Side-chain swaps in a minibinder against CopZ

The target was the copper chaperone CopZ from Ferrimicrobium: MMQFSVPTVSCHHCQLAIQGEVSKLPGVQSVDVDLETKTVKVEGDDLGVDELLAAIDEAGYDAKLIN

The starting design was a 94-residue helical minibinder: SARKLRAVLKEAKLVRRLFLALYYFLKREGPRSPAYAREIYEDMMRDIDRAIAEATDPEAVRRLREMRAEVARLFEAGDYAALIRLGDRLFNPP

Here is the predicted structure of the unmutated complex.
Amino acid sequence: MMQFSVPTVSCHHCQLAIQGEVSKLPGVQSVDVDLETKTVKVEGDDLGVDELLAAIDEAGYDAKLIN
Amino acid sequence: SARKLRAVLKEAKLVRRLFLALYYFLKREGPRSPAYAREIYEDMMRDIDRAIAEATDPEAVRRLREMRAEVARLFEAGDYAALIRLGDRLFNPP
């Protein structure tokens, strides 16, 4: 499981874009977007940080990995 | 062309976010939730209008106006399959 800070996510429509782009990656099992904490939580197998950051960028957002 | 429009959408991130939101919503729900689809669509139209007003590149303005007109035509006609095909060309290039 990996978590990302996405400070610019602010509307519930926006989670559809993030969920859609991240779900394209092999190994992703679930994507949860928390609009209160501005975090994206990704569950899955063999997840790559750089690939996840790129998918969130393709959805139009900047993200940082949370340790 | 789709390549030039993709480049413009990378710079107009708010428009890109809402077009992707509409695209994924229509793929998942189809015609079942037209009120929510219209909510996303109307937000997208407002953000396209803002992007046009702020753009300094006439080619970007022309492409944004073309996209606005095409999305509006397809959405108001209820042709969600065509909207999905447009999104496929923009967000899933070969």

The site spanned a helical stretch of the target from His12 to Lys24, the acidic Asp57 and Glu58 with neighbouring Ala59, and the loop from Gly60 to Asp62. The binder laid its second helix across this surface, while its third helix approached the target's His12 and His13 and its C-terminal end met the target's Lys24. All structures and changes in binding described here were computed, not measured. Each variant was built on the best design so far, the incumbent, and compared with it.

1. With Leu20→Ala and Glu39→Ile together, predicted binding was greatly reduced. The binder's Leu20 had rested on the target's Ala17, Glu21 and Ala59, and its Glu39 against the target's His13. The variant had no reliable docked arrangement, and the damage could not be divided between the swaps.

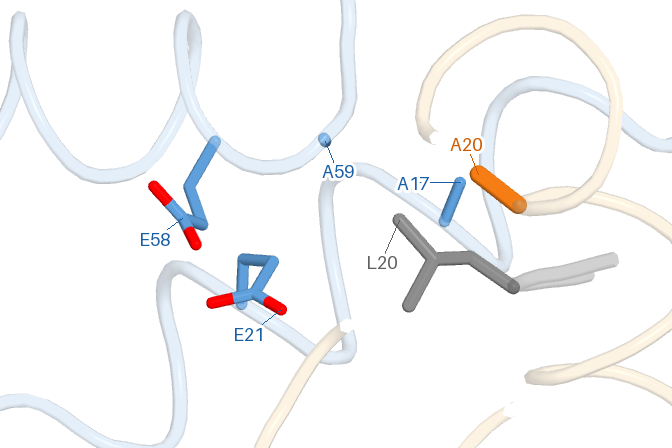
The Leu20→Ala swap, with the old side chain gray, the new one orange and target residues Ala17, Glu21, Glu58 and Ala59 blue. In every panel, a dashed line is a polar contact in that particular model; only those that persist from model to model count as bonds in the text.

2. Tyr24→Leu made the modelled interface deteriorate sharply. The tyrosine had covered the target's Gly20 and Glu21 and hydrogen-bonded to that glutamate. Leucine offers neither a flat ring nor a hydroxyl, which may be why no convincing complex emerged.

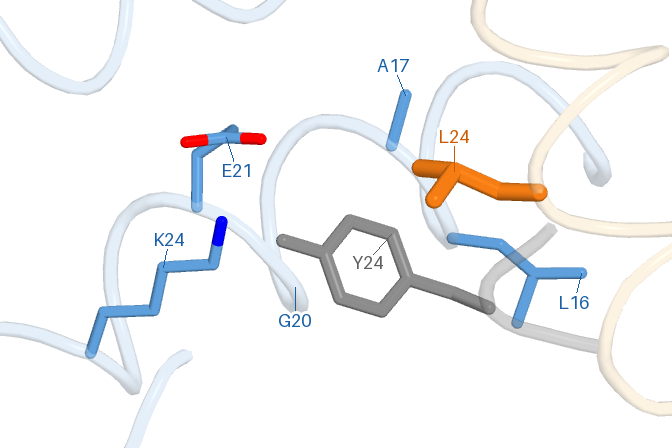
Tyr24→Leu beside target Leu16, Gly20, Glu21 and Lys24.

3. Leu20→Ala, this time alone, left predicted affinity far lower. The binder could not be placed with confidence, so this swap by itself was enough to reproduce the first variant's result. A methyl group probably could not fill the space over the target's Ala17 and Ala59.

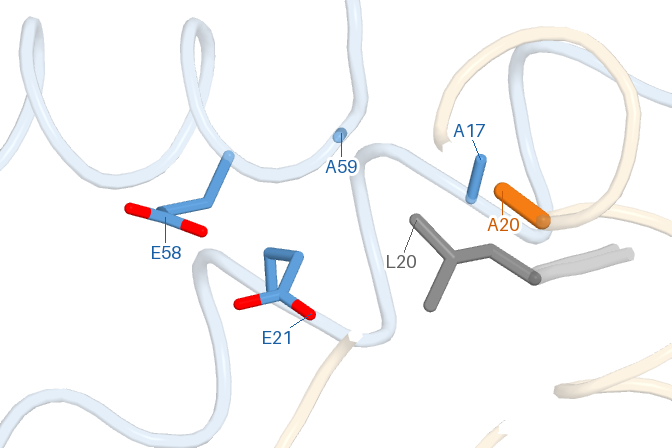
Leu20→Ala beside target Ala17, Glu21, Glu58 and Ala59.

4. Lys13→Arg improved predicted binding, and the variant became the incumbent. Lysine had formed a salt bridge with the target's Asp62. Arginine kept it, reached Asp57 too, and lay against Gly60 and Tyr61 while hydrogen-bonding to their backbone. Its broad guanidinium group donates hydrogen bonds in several directions, which seemed well suited to a loop flanked by carboxylates.

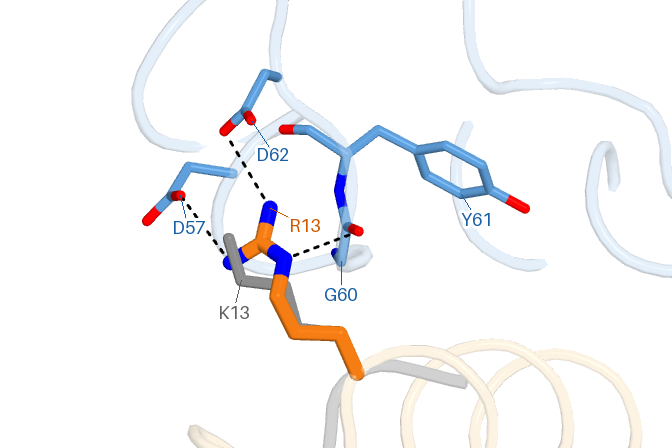
Lys13→Arg with target Asp57, Gly60, Tyr61 and Asp62.

5. After Ile40→Phe, in the third helix, predicted affinity was lower. Isoleucine had touched the target's His13, and the ring extended that contact to Leu16, but the binder's Tyr36 lost a hydrogen bond to His13. The extra bulk may have disturbed the fit around the histidine.

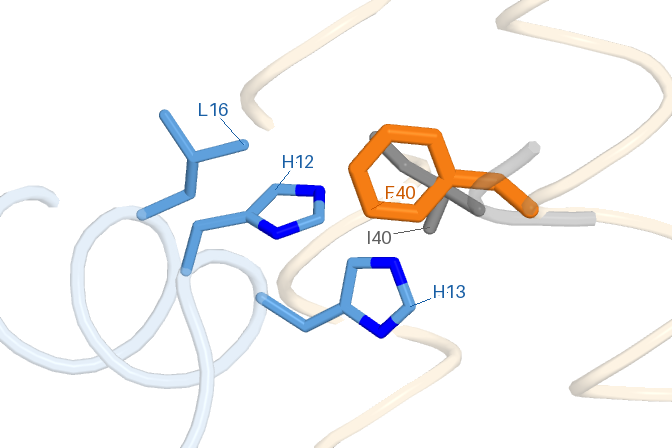
Ile40→Phe near target His12, His13 and Leu16.

6. Phe25→Val reduced predicted binding. Both side chains met the target's Leu16, and the binder's Arg16 even gained packing against the target's Glu58, so the contacts did not explain the decline. Valine is short and branched at its beta carbon, and may have suited this helical position less well.

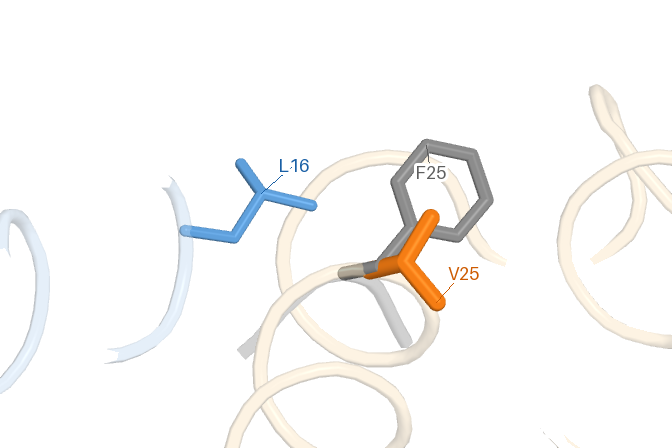
Phe25→Val opposite target Leu16.

7. Arg17→Gln and Phe25→Leu were made together, and the modelled interface improved. Glutamine preserved arginine's packing on the target's Gly60 and Tyr61 and its hydrogen bond to the Gly60 backbone, and added a bond to Tyr61. Leucine stayed on the target's Leu16, where the binder's Tyr36 now joined it, giving up a hydrogen bond to the target's His13. Neither swap could be credited alone, and both were carried forward.

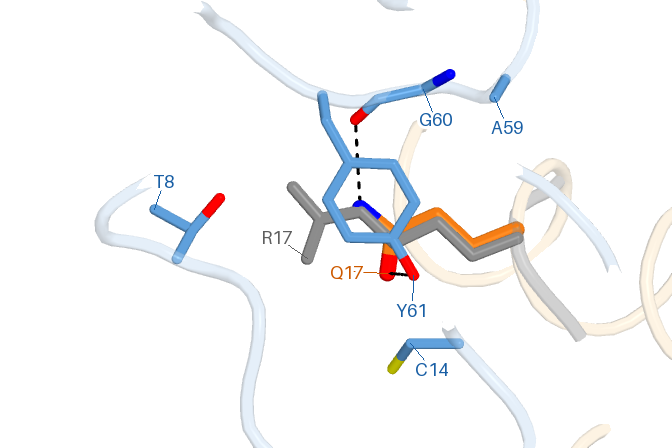
Arg17→Gln with target Thr8, Cys14, Ala59, Gly60 and Tyr61.

8. Combining Leu20→Tyr with Tyr24→Thr gave much lower predicted affinity and no trustworthy binding geometry. The pair put a large ring where leucine had fitted against the target's Ala17 and Ala59, and removed the ring that had lain over its Gly20 and Glu21. Either change might have been responsible.

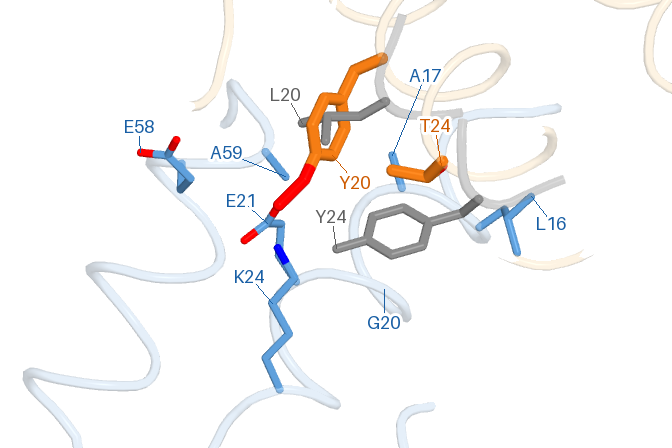
Leu20→Tyr and Tyr24→Thr facing target Ala17, Gly20, Glu21 and Ala59.

9. Arg16→Ser with Tyr36→Phe caused a large deterioration of the modelled interface. Serine hardly reached the target's Glu58, which arginine had held by a salt bridge and a backbone hydrogen bond, although the binder's Arg6 now paired with it. Phenylalanine packed against the target's His12, His13 and Leu16 but lacked tyrosine's hydrogen bonds to His12 and the His13 backbone. The binder's Gln17 also lost its bond to the target's Tyr61. These polar losses were a plausible cause, though neither swap was isolated.

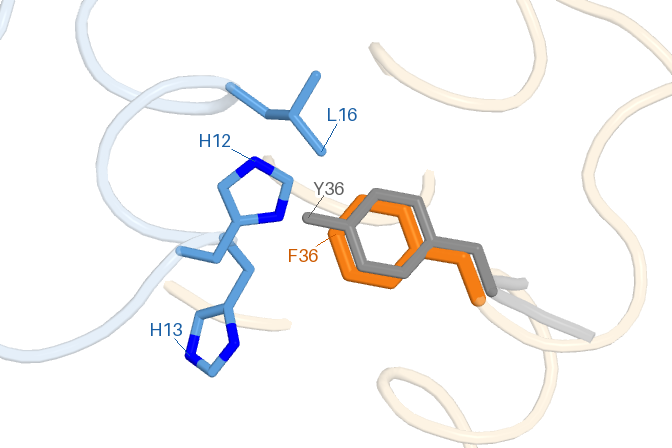
Tyr36→Phe against target His12, His13 and Leu16.

10. Arg16→Leu left predicted binding essentially unchanged, and the incumbent kept its arginine. Leucine only grazed the target's Glu58, Ala59 and Gly60, so the salt bridge and backbone hydrogen bond to Glu58 appeared dispensable. That cast suspicion on Tyr36→Phe in the previous variant, although serine, which favors helices less than leucine, could have carried its own cost.

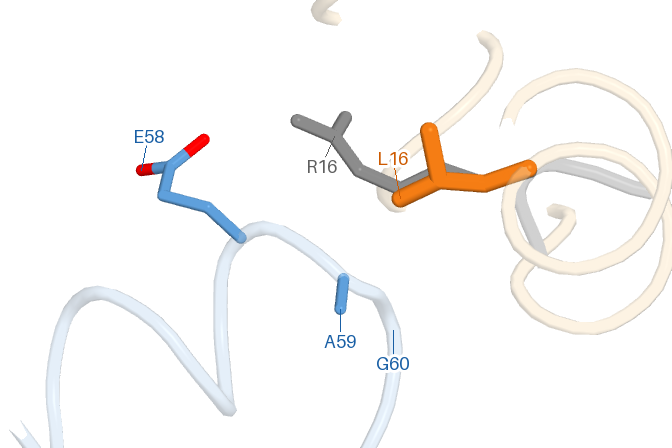
Arg16→Leu near target Glu58, Ala59 and Gly60.

11. When Arg16→Asn was paired with Leu20→Tyr, predicted binding fell steeply, and no dependable complex was obtained. Since the arginine's bonds to the target's Glu58 had seemed expendable, crowding by tyrosine near the target's Ala17 and Ala59 was the likelier cause, but asparagine could not be excluded.

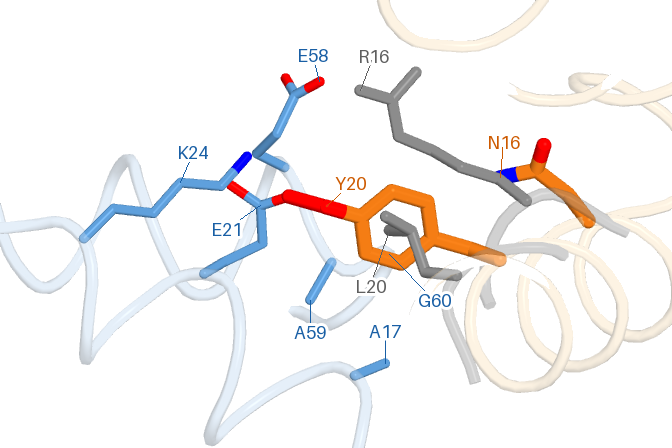
Leu20→Tyr and Arg16→Asn opposite target Ala17, Glu21, Glu58 and Ala59.

12. Phe91→Asn, in the fifth helix, lowered predicted affinity. Asparagine hydrogen-bonded to the target's Glu21, but the position's backbone bond to the target's Lys24 disappeared. The binder also lost its Gln17 bond to Tyr61, its Leu20 packing on Glu21 and its Tyr24 bond to the Gly20 backbone. Such scattered losses suggested that the phenyl ring had helped hold the binding face in position.

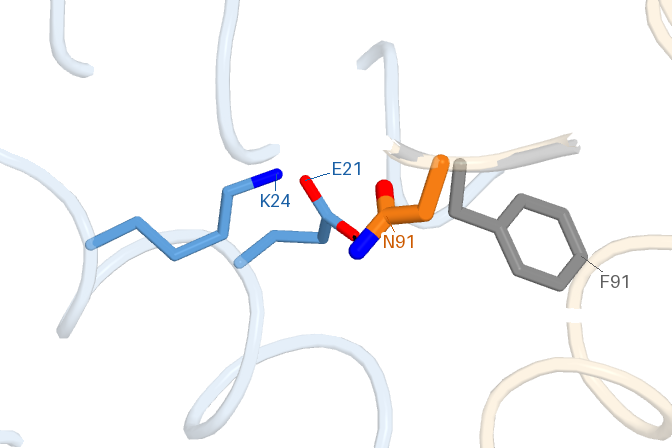
Phe91→Asn with target Glu21 and Lys24.

13. The swap Leu20→Met reduced predicted binding. Methionine retained the contacts with the target's Ala17, Glu21 and Ala59 and extended to Glu58, while the binder's Tyr24 lost its bond to the target's Gly20 backbone. A longer, more flexible chain apparently fitted less snugly than leucine, despite touching more of the target.

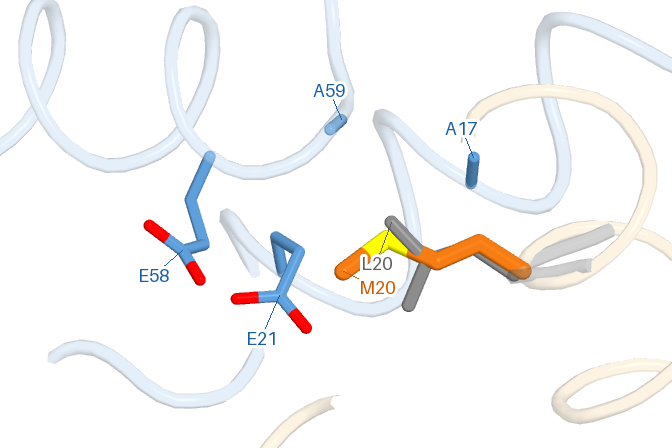
Leu20→Met among target Ala17, Glu21, Glu58 and Ala59.

14. With Phe91→Tyr, the modelled interface deteriorated. The backbone bond to the target's Lys24 survived, and the ring gained contact with Glu58. At the target's Tyr61, the binder's Arg13 gained packing while its Gln17 lost a hydrogen bond. The added hydroxyl may have shifted the binder a little, but the contacts gave no clear reason for the result.

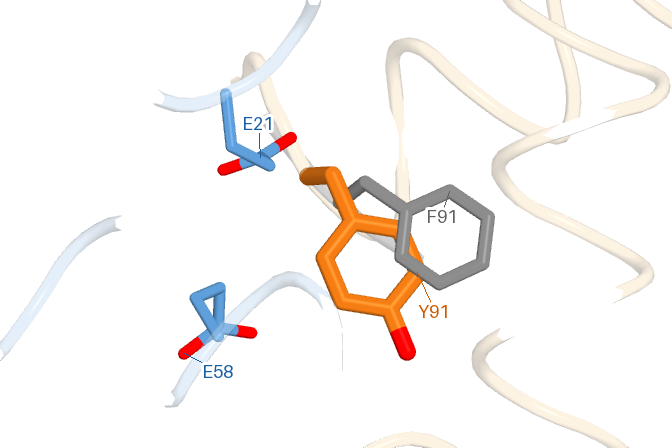
Phe91→Tyr near target Glu21 and Glu58.

15. Leu25→Trp gave lower predicted affinity. Tryptophan still met the target's Leu16, but the binder's Tyr36 left that residue and regained a hydrogen bond to the target's His13. The indole probably crowded Tyr36 away. With valine also having fared poorly, a medium-sized hydrophobic side chain seemed the best match here.

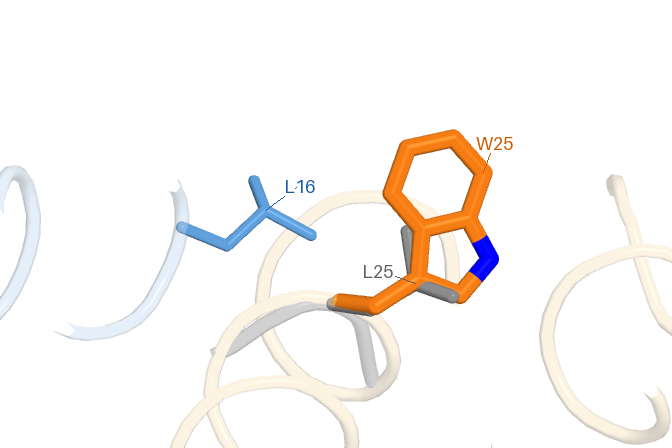
Leu25→Trp opposite target Leu16.

16. Leu18→Thr raised predicted affinity, making this variant the incumbent. Leucine had pressed against the target's His13, whereas threonine scarcely brushed it, and the binder's Asp43, already hydrogen-bonded to that histidine, now packed against it too. The smaller, more polar residue may have let the imidazole settle closer to the aspartate.

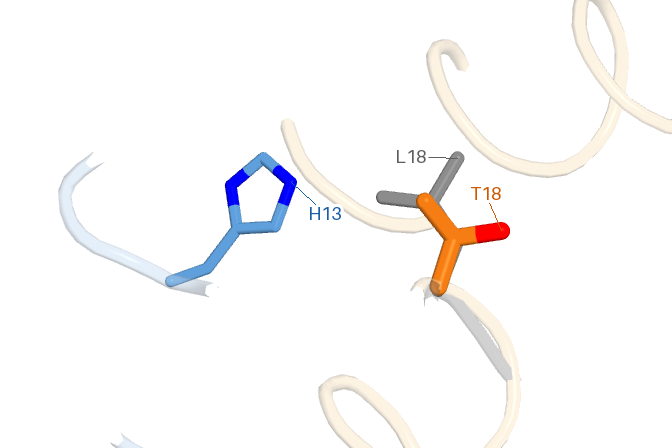
Leu18→Thr beside target His13.

17. Tyr24→Thr, on its own, greatly reduced predicted binding. Threonine touched the target's Leu16 and Gly20 and bonded to the Leu16 backbone, but lost tyrosine's hold on Glu21 and its bond to the Gly20 backbone. The binder's Tyr36 and Asp43 also stopped packing on the target's His13. New links, from binder Arg16 to target Glu21 and binder Arg28 to target Gln19, did not compensate, and suggested that the binder had shifted.

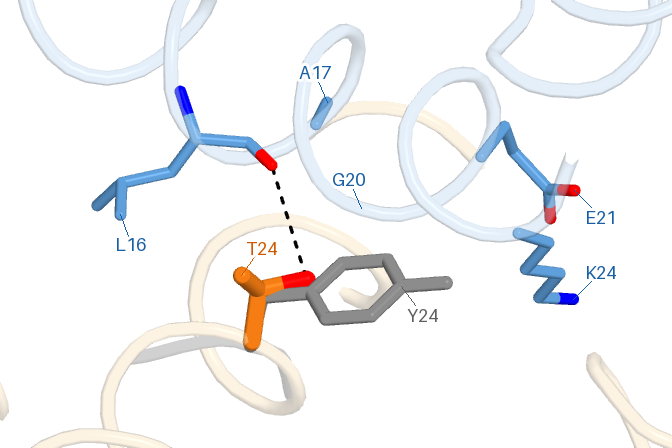
Tyr24→Thr over target Leu16, Gly20 and Glu21.

18. Tyr24→Ser left predicted affinity far lower, with no credible placement of the binder. Leucine had offered hydrophobic bulk here, and threonine and serine a hydroxyl, yet none could replace tyrosine. The position probably needed a ring to cover the surface exposed at the target's Gly20, along with the reach to bond to Glu21.

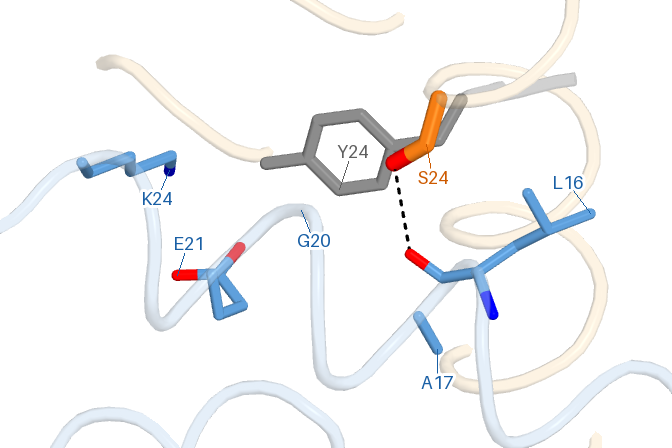
Tyr24→Ser over target Leu16, Gly20 and Glu21.

19. Ala21→Val made the modelled interface deteriorate severely. Valine touched the target's His13 as alanine had, but the binder's Asp43 lost both its hydrogen bond and its packing there, and its Tyr36 traded contact with the target's Leu16 for a bond to His13. Gains elsewhere, including a salt bridge from binder Lys10 to target Asp57, did not offset this. The added methyl groups probably wedged into a space that suited only a very small residue.

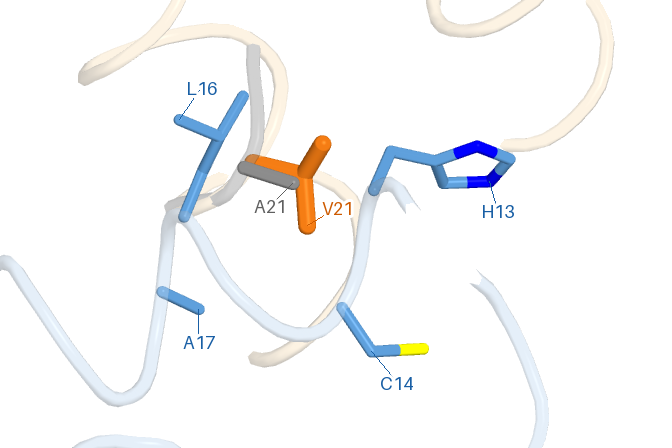
Ala21→Val facing target His13, Cys14, Leu16 and Ala17.

The best design was variant 16, which carried Lys13→Arg, Arg17→Gln, Leu18→Thr and Phe25→Leu. Its modelled interface was confidently placed, and its predicted binding was much improved over the start.

Its sequence was: SARKLRAVLKEARLVRQTFLALYYLLKREGPRSPAYAREIYEDMMRDIDRAIAEATDPEAVRRLREMRAEVARLFEAGDYAALIRLGDRLFNPP

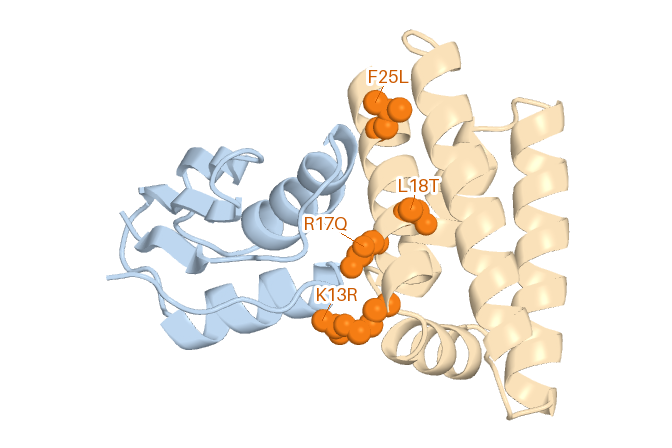
The whole final complex, with the target pale blue, the binder pale orange and the side chains that differ from the start as orange spheres.

The predictions favored a binder anchored by its second helix, with Leu20 fitted against the target's Ala17, Glu21 and Ala59, and Tyr24 lying over the target's Gly20 and bonded to Glu21. Every replacement tried at either position lowered predicted binding. At the target's Asp57-to-Asp62 stretch they favored arginine at binder position 13, engaging carboxylates and backbone together. Gln17 beside it and Leu25 on the target's Leu16 were favored as a pair, while the salt bridge from binder Arg16 seemed optional.

Around the target's His13, the predictions favored leaving room: alanine at binder position 21, threonine at 18 and isoleucine rather than phenylalanine at 40, with Asp43 as a hydrogen-bonding partner and, less certainly, tyrosine at 36. Phenylalanine remained the preferred residue at binder position 91. The changes to avoid were shrinking the anchors, adding bulk near the target's His13 and Leu16, and gaining a peripheral contact at the expense of the central fit.